User: Which surface of the RutC family protein BU371, from Gammaproteobacteria, does this nanobody cover?

Target: MNHIIETKDAPKPIGPYSQALKIDNFIILSGQIPIDVISNQIPENIAEQTYLVLKNIKLILVHAKFQVHNIIKTTVFTTDLKKINIINEIYKKFFIDNKSNFPARSCVEVQKLPKNVKIEIEAMAFKK

Starting nanobody: QVQLQESGGGTVQPGGSLKLSCSAAPELFSRMKQFGWFRQAPGQEREFVAGIYVKFDVAYYADSVKGRFTISRDNAMNAVYLQMNSVKAEDTAVYYCAARLKINDDDPESTWDYWGQGTQVTVSS

The two are predicted to dock like this:
């Protein structure tokens, strides 16, 4: 019924969750944090972290036979909402470069994120 | 000993356009992770105008210029540009090119490693 999605090209789960779950034409991704799977490093600045989070989301989606333009909802968690302009420019370029409209979005500031990252993004996608 | 060099300043009418250039030696240009433009009007602090992340090829802007100004890079010319469109009187300032070796979350002038000498832009009717 539910299909667990996991690819080595994106960060391995660091707790009791799946990278994503697929049900028919619908997929829900766990919140992605900015771990580079090759170096196993987390960049220090929020710009590189935002870029890497979105890259990890795309890698999981493509592995599951979805495309970025299938994303219908994102939730952005950040520890520094004052940087929203930088986050938005990288986020905007990601969707434009992948020929996608912008999904629905929530964005919130939180006190702390896993591994002391500055940004985490979860996504939901749907394809007909 | 290695310097950024701005050009293209001058006088422009309100609503007009002007293109600023910033050039650097190839060795310096290739090491930079970020470029930016700042400006300083008389009696004001130097303020951020636009920046570009080299790795991601992503530009970002101060709210006051968003939609009117565009920052871009030309690797072949080792140059960064600021295209100024729909200029306003409040855009009158000395414009400075800046660069830094490491990406930073903040853009205060103290976090930028290299600076040009500045070029005057005057918006007058």
């Amino acid at each position: 019924m539910n299909h667990i999605i996991e690819t080595k090209d994106a960060p391995k789960p660091i707790g009791p969750y799946s990278q994503a779950l697929k049900i028919d034409n619908f997929i829900i991704l766990s919140g992605q944090i900015p771990i580079d799977v090759i170096s196993n490093q987390i960049p220090e600045n929020i710009a590189e972290q935002t870029y890497l989070v979105l890259k990890n989301i795309k890698l999981i989606l493509v592995h599951a036979k979805f495309q970025v333009h299938n994303i219908i909802k994102t939730t952005v968690f950040t520890t520094d909402l004052k940087k929203i302009n930088i986050i938005n420019e990288i986020y905007k370029k990601f969707f434009i470069d992948n020929k996608s409209n912008f999904p629905a979005r929530s964005c919130v500031e939180v006190q702390k994120l896993p591994k002391n990252v500055k940004i985490e993004i979860e996504a939901m996608a749907f394809k007909k | 000993q290695v310097q950024l060099q701005e050009s293209g300043g001058g006088t422009v009418q309100p609503g007009g356009s002007l293109k600023l250039s910033c050039s650097a030696a190839p060795e310096l240009f290739s090491r930079m992770k970020q470029f930016g433009w700042f400006r300083q009007a008389p009696g004001q602090e130097r303020e951020f105008v636009a920046g570009i992340y080299v790795k991601f090829d992503v530009a970002y802007y101060a709210d006051s210029v968003k939609g009117r100004f565009t920052i871009s890079r030309d690797n072949a010319m080792n140059a960064v540009y600021l295209q100024m469109n729909s200029v306003k009187a409040e855009d009158t300032a000395v414009y400075y090119c800046a660069a830094r070796l490491k990406i930073n979350d903040d853009d205060p002038e103290s976090t930028w490693d290299y600076w040009g000498q500045g070029t005057q832009v005057t918006v007058s009717s």

Model: It covers a largely helical patch, where the target's A47, Y51, I86 and I90 offer nonpolar surface amid the polar N45 and the charged E48, K83, E89, K93 and K118. Structures and score-based outcomes alike are computed here, not measured. Numbering is sequential along each chain, without an antibody scheme.

User: What does F56Y in the binder's CDR2 do?

Model: Predicted affinity is far lower, so the starting sequence remains the working design. F56 lies against the target's A47, E48, Y51 and I90, whereas the variant cannot be placed reliably. Tyrosine adds only a hydroxyl, which suggests that this site lacks either room or a hydrogen-bond partner for it.

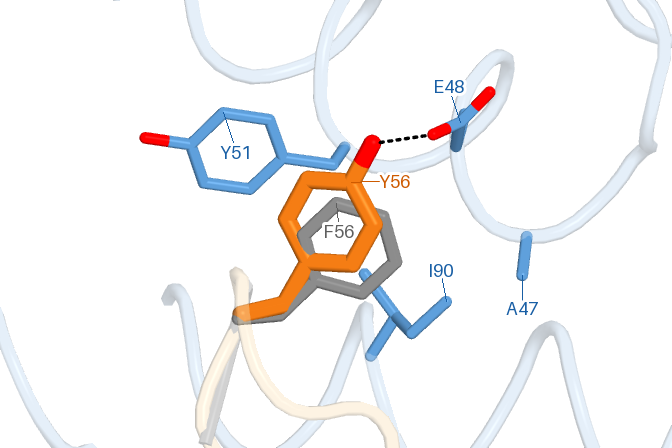
F56Y beside target A47, E48, Y51 and I90, with the old side chain gray, the new one orange and target residues blue. Throughout, dashed lines are the polar contacts of just the one model drawn; the text follows the consensus of the predictions, so the two can differ.

User: How about V58E in CDR2 with D105T in CDR3?

Model: This variant scores far below the working design and has no dependable binding geometry. V58 normally touches the target's E89, I90 and K93, while D105 hydrogen-bonds to the target's I46 backbone and forms a salt bridge with its K118. Glutamate might repel E89, and threonine lacks aspartate's charge, so either edit could be responsible.

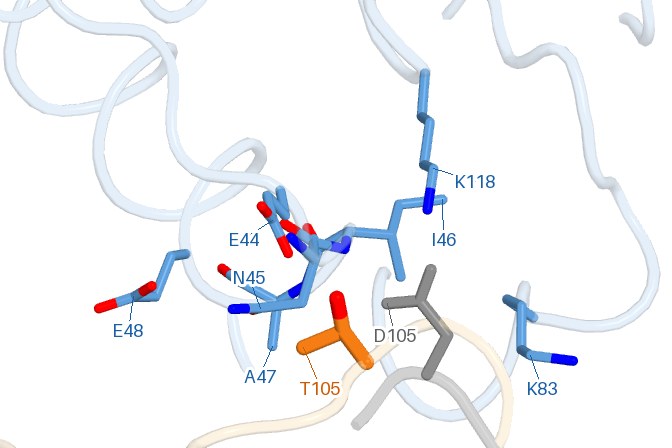
D105T, laid onto the earlier design's pose, near target N45, I46, K83 and K118.

User: And Y53V in CDR2 with I103V in CDR3?

Model: Predicted binding is essentially unchanged, and neither edit is kept. Y53 rests against the target's A47 and I86, but V53 only grazes A47. V103 keeps target N45 and loses E48. Elsewhere, binder K55 settles against E48 and binder V58 trades K93 for I86, perhaps compensating for the smaller side chains.

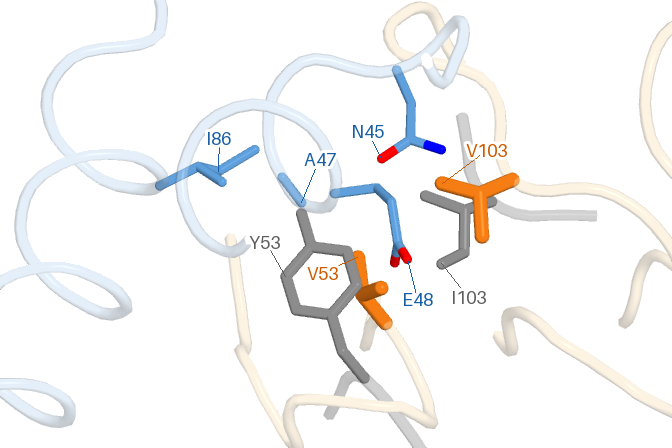
Y53V and I103V with target N45, A47, E48 and I86.

User: What happens with Y53R and D105Y?

Model: They bring a large predicted loss and are dropped. No trustworthy pose emerges, so the cause is uncertain. Arginine would put a charge beside the target's nonpolar A47 and I86, and tyrosine would replace a compact acid near its K118 with a bulky neutral ring.

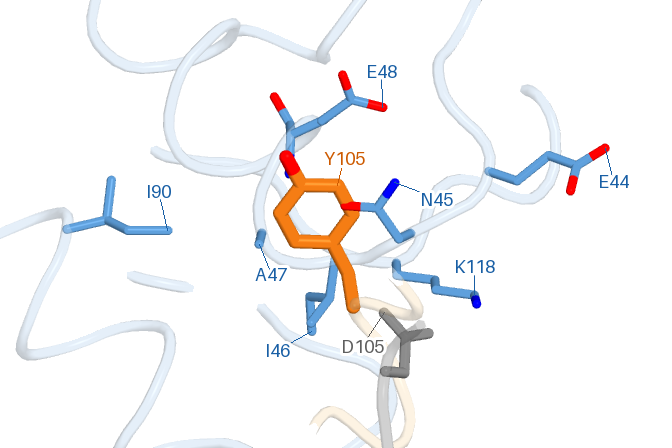
D105Y, superimposed on the earlier design's pose, near target N45, I46, A47 and K118.

User: What about Y60F in CDR2?

Model: It is inferior by the score, so Y60 stays. The tyrosine just brushes the target's I86 and E89, and phenylalanine contacts both more fully. However, the binder's Y53 loses target I86, I103 loses E48, and D106 loses its salt bridge to K83. Closer packing at one spot apparently costs contacts elsewhere.

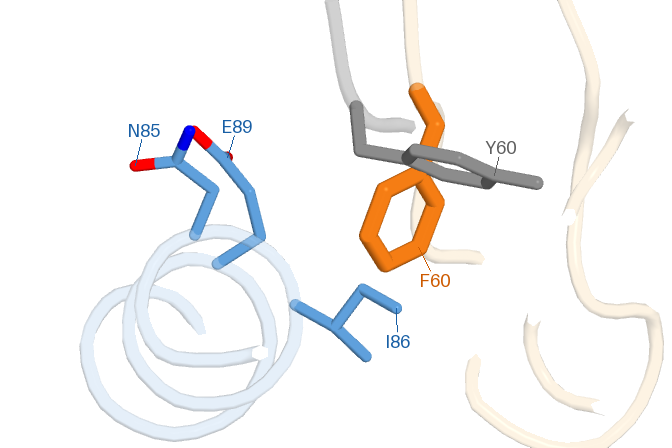
Y60F beside target N85, I86 and E89.

User: How does Y53F fare with P108Y in CDR3?

Model: Predicted affinity is higher, and this variant becomes the working design. F53 meets the target's A47 and I86 just as tyrosine does, and position 108 has no lasting target contact before or after. Shedding a hydroxyl may suit that nonpolar surface, but the contacts do not explain the gain or single out either edit.

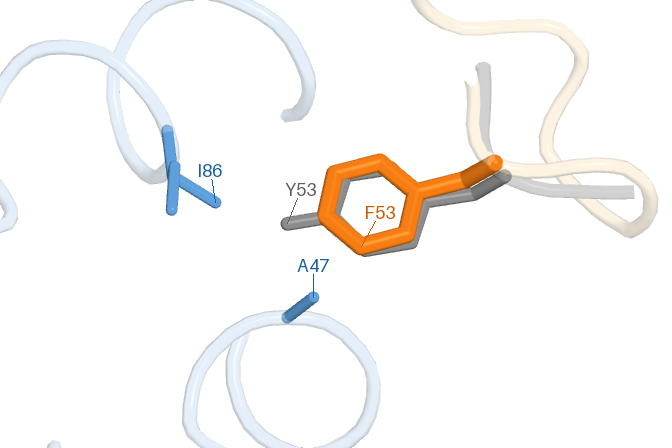
Y53F beside target A47 and I86.

User: From there, what do Y60V and D105M do?

Model: Predicted binding is greatly reduced, and both are discarded. V60 hardly reaches the target's I86, which Y60 now contacts. M105 lies against target N45, A47 and I86 but gives up aspartate's hydrogen bonds to I46 and K83 and its salt bridge to K118. Binder D106 also loses K83. A new salt bridge from binder D57 to target K93 seems insufficient to compensate.

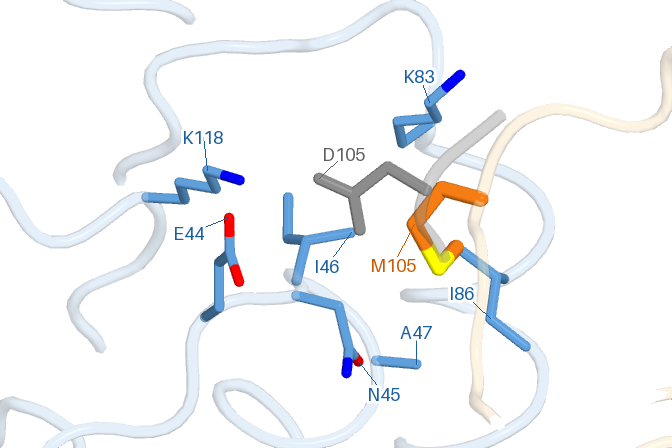
D105M among target N45, I46, A47, K83, I86 and K118.

User: And V58A combined with D105Y?

Model: The pair scores far below the working design, which stands. The complex cannot be modelled with confidence. Alanine would offer less surface to the target's E89, I90 and K93, and tyrosine cannot form the salt bridge to its K118, so both may contribute.

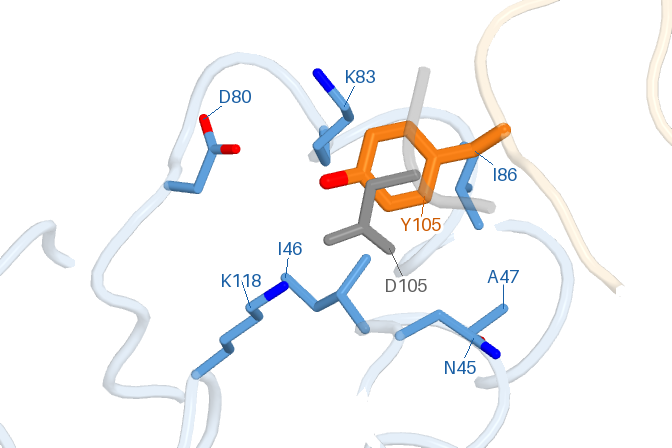
D105Y near target N45, I46, D80, K83 and K118.

User: What comes of F53W with V58T?

Model: Predicted affinity is much lower, so neither carries forward. Tryptophan keeps the target's A47 and I86 and adds I90, while threonine keeps valine's partners. Binder Y60 loses I86. The larger ring may crowd its neighbors, or threonine's hydroxyl may sit poorly against I90.

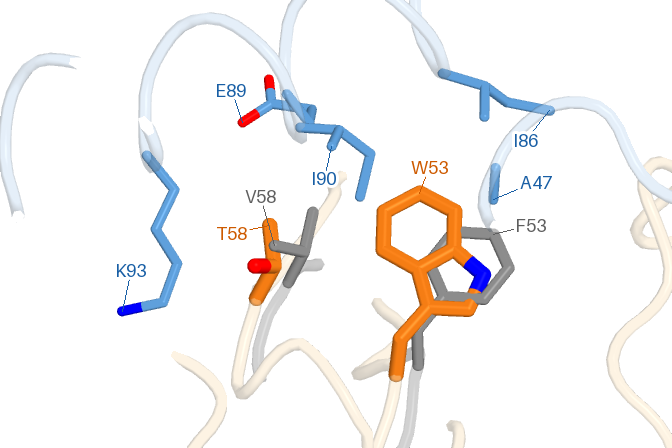
F53W and V58T with target A47, I86, E89, I90 and K93.

User: What about F56L?

Model: It is superior by the score and joins the working design. Leucine retains the target's A47 and Y51 while giving up phenylalanine's contacts with E48 and I90. Those losses do not explain the gain, though a smaller, flexible nonpolar side chain may fit more comfortably. Limited room would also fit the F56Y result.

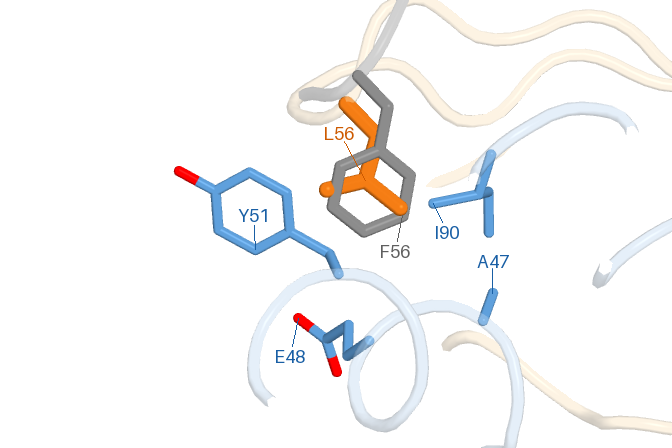
F56L beside target A47, E48, Y51 and I90.

User: How do A59G in CDR2 and E109P in CDR3 fare?

Model: They give a predicted gain, and the working design takes both. Position 59 only skims the target's E89 either way, position 109 makes no persistent target contact, and binder framework residue K66 loses its salt bridge to E89. Contacts leave the gain unexplained. Glycine frees a backbone and proline restrains it, so loop shape could be involved.

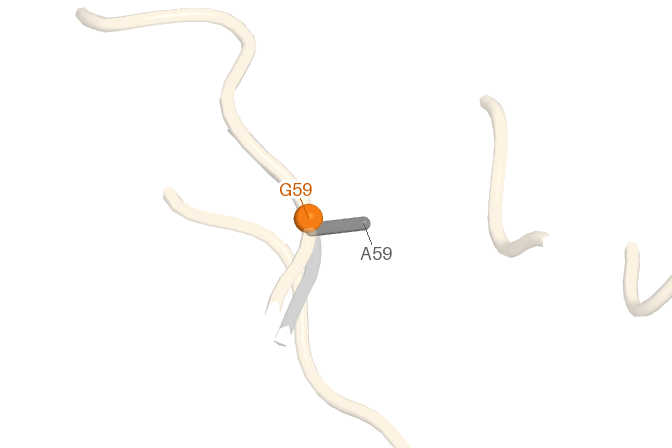
A59G, with no target residue close enough to be drawn.

User: What if F53Y and L56F restore the original residues there?

Model: Predicted binding is reduced, so F53 and L56 stay. Either ring at 53 meets the target's A47 and I86. L56 now reaches target I90 as well as A47 and Y51, and phenylalanine adds E48. The result agrees with the earlier preference for leucine, although this variant does not separate the edits.

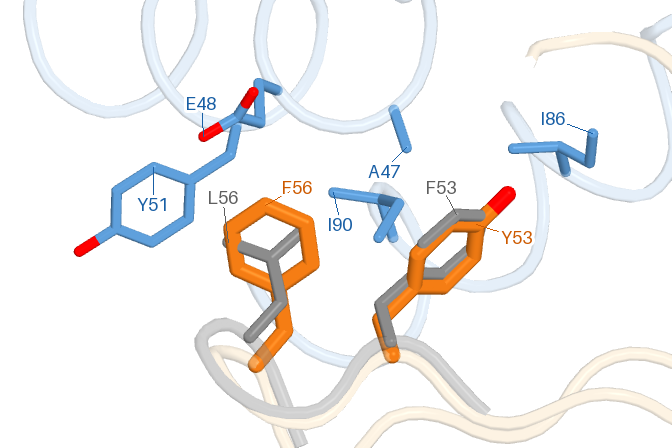
F53Y and L56F with target A47, E48, Y51, I86 and I90.

User: And F53L with G59Q?

Model: This variant is far inferior by the score and is set aside. L53 holds the target's I86 but loses A47, and binder L56 slips off I90. Glutamine, like glycine, scarcely meets target E89. Leucine may fit less well, or glutamine may disturb the loop. Losing A47 is a doubtful explanation by itself, since the V53 variant scores level with the start while hardly touching it.

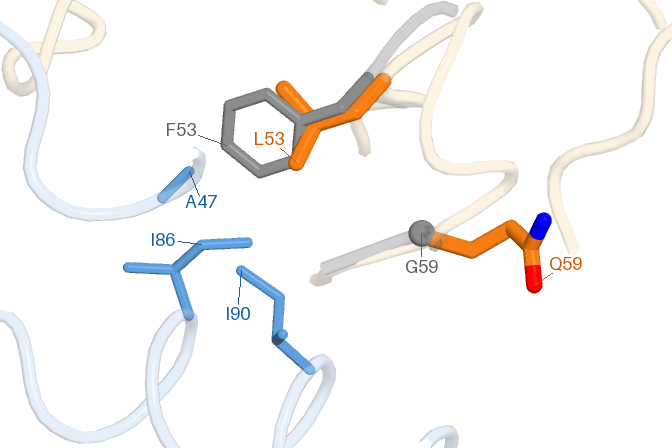
F53L and G59Q with target A47, I86 and I90.

User: What do V58P and G59A do?

Model: The predicted loss is large, and the working design stays as it is. Proline retains the target's E89, I90 and K93, and position 59 still only brushes E89. Binder L56 gains E48 and binder D57 forms a salt bridge with K93, but framework D63 loses its hydrogen bond to target N85. Proline's rigid backbone, alongside the loss of glycine, may reshape CDR2 unfavorably.

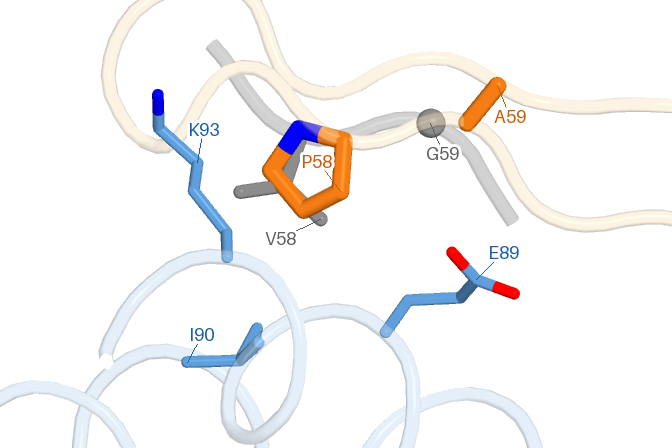
V58P and G59A beside target E89, I90 and K93.

User: What about D105S with D106G in CDR3?

Model: Predicted affinity is far lower, and the edits are rejected. Serine keeps contact with the target's K83 but loses N45, the I46 backbone hydrogen bond and the K118 salt bridge. Glycine removes D106's salt bridge to K83. Leaving these target lysines without their acidic partners is a likely cause.

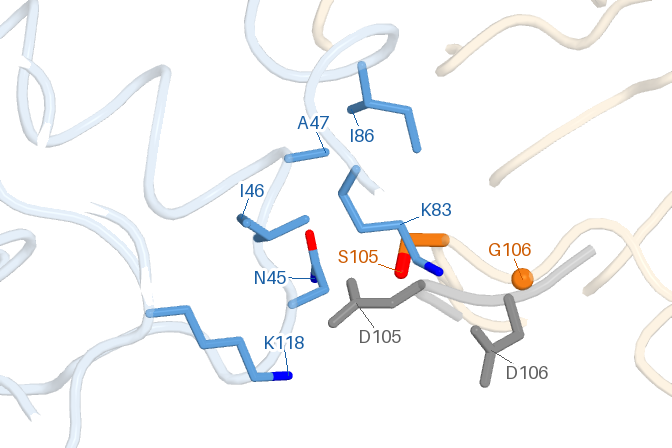
D105S and D106G near target N45, I46, K83 and K118.

User: Which design is best overall?

Model: The one carrying Y53F, F56L, A59G, P108Y and E109P scores far above the start, and its interface is predicted with confidence.

Final nanobody: QVQLQESGGGTVQPGGSLKLSCSAAPELFSRMKQFGWFRQAPGQEREFVAGIFVKLDVGYYADSVKGRFTISRDNAMNAVYLQMNSVKAEDTAVYYCAARLKINDDDYPSTWDYWGQGTQVTVSS

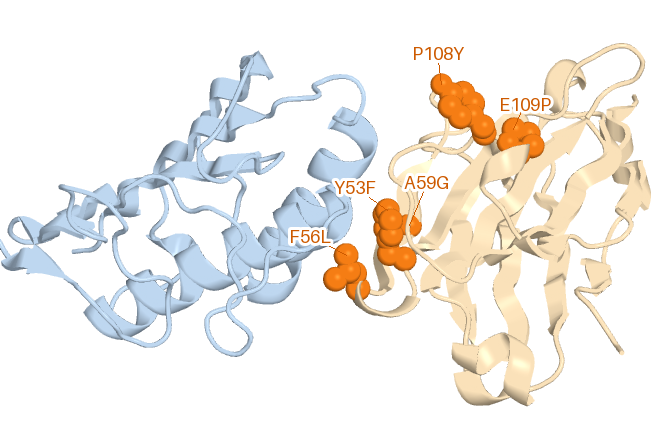
The whole final complex, with the target pale blue, the binder pale orange and side chains that differ from the start as orange spheres.

User: What does this target want from a binder?

Model: The predictions favor a nonpolar CDR2 face paired with an acidic CDR3. In CDR2, F53 covers the target's A47 and I86, L56 meets A47, Y51 and I90, and V58 sits among E89, I90 and K93. Single edits support leucine over phenylalanine or tyrosine at 56, and tyrosine over phenylalanine at 60. The needs at 53 are less certain, since valine is tolerated alongside I103V.

In CDR3, the nonpolar I103 touches the target's N45 and E48, D105 engages the I46 backbone and K118, and D106 pairs with K83. Every variant replacing D105 or V58 scores far lower, though each carries another edit too. The predictions therefore favor keeping short acids at 105 and 106 and a compact, branched nonpolar residue at 58. They argue against tyrosine at 56 and, more tentatively, against charge or extra bulk at 53 and polarity or proline at 58.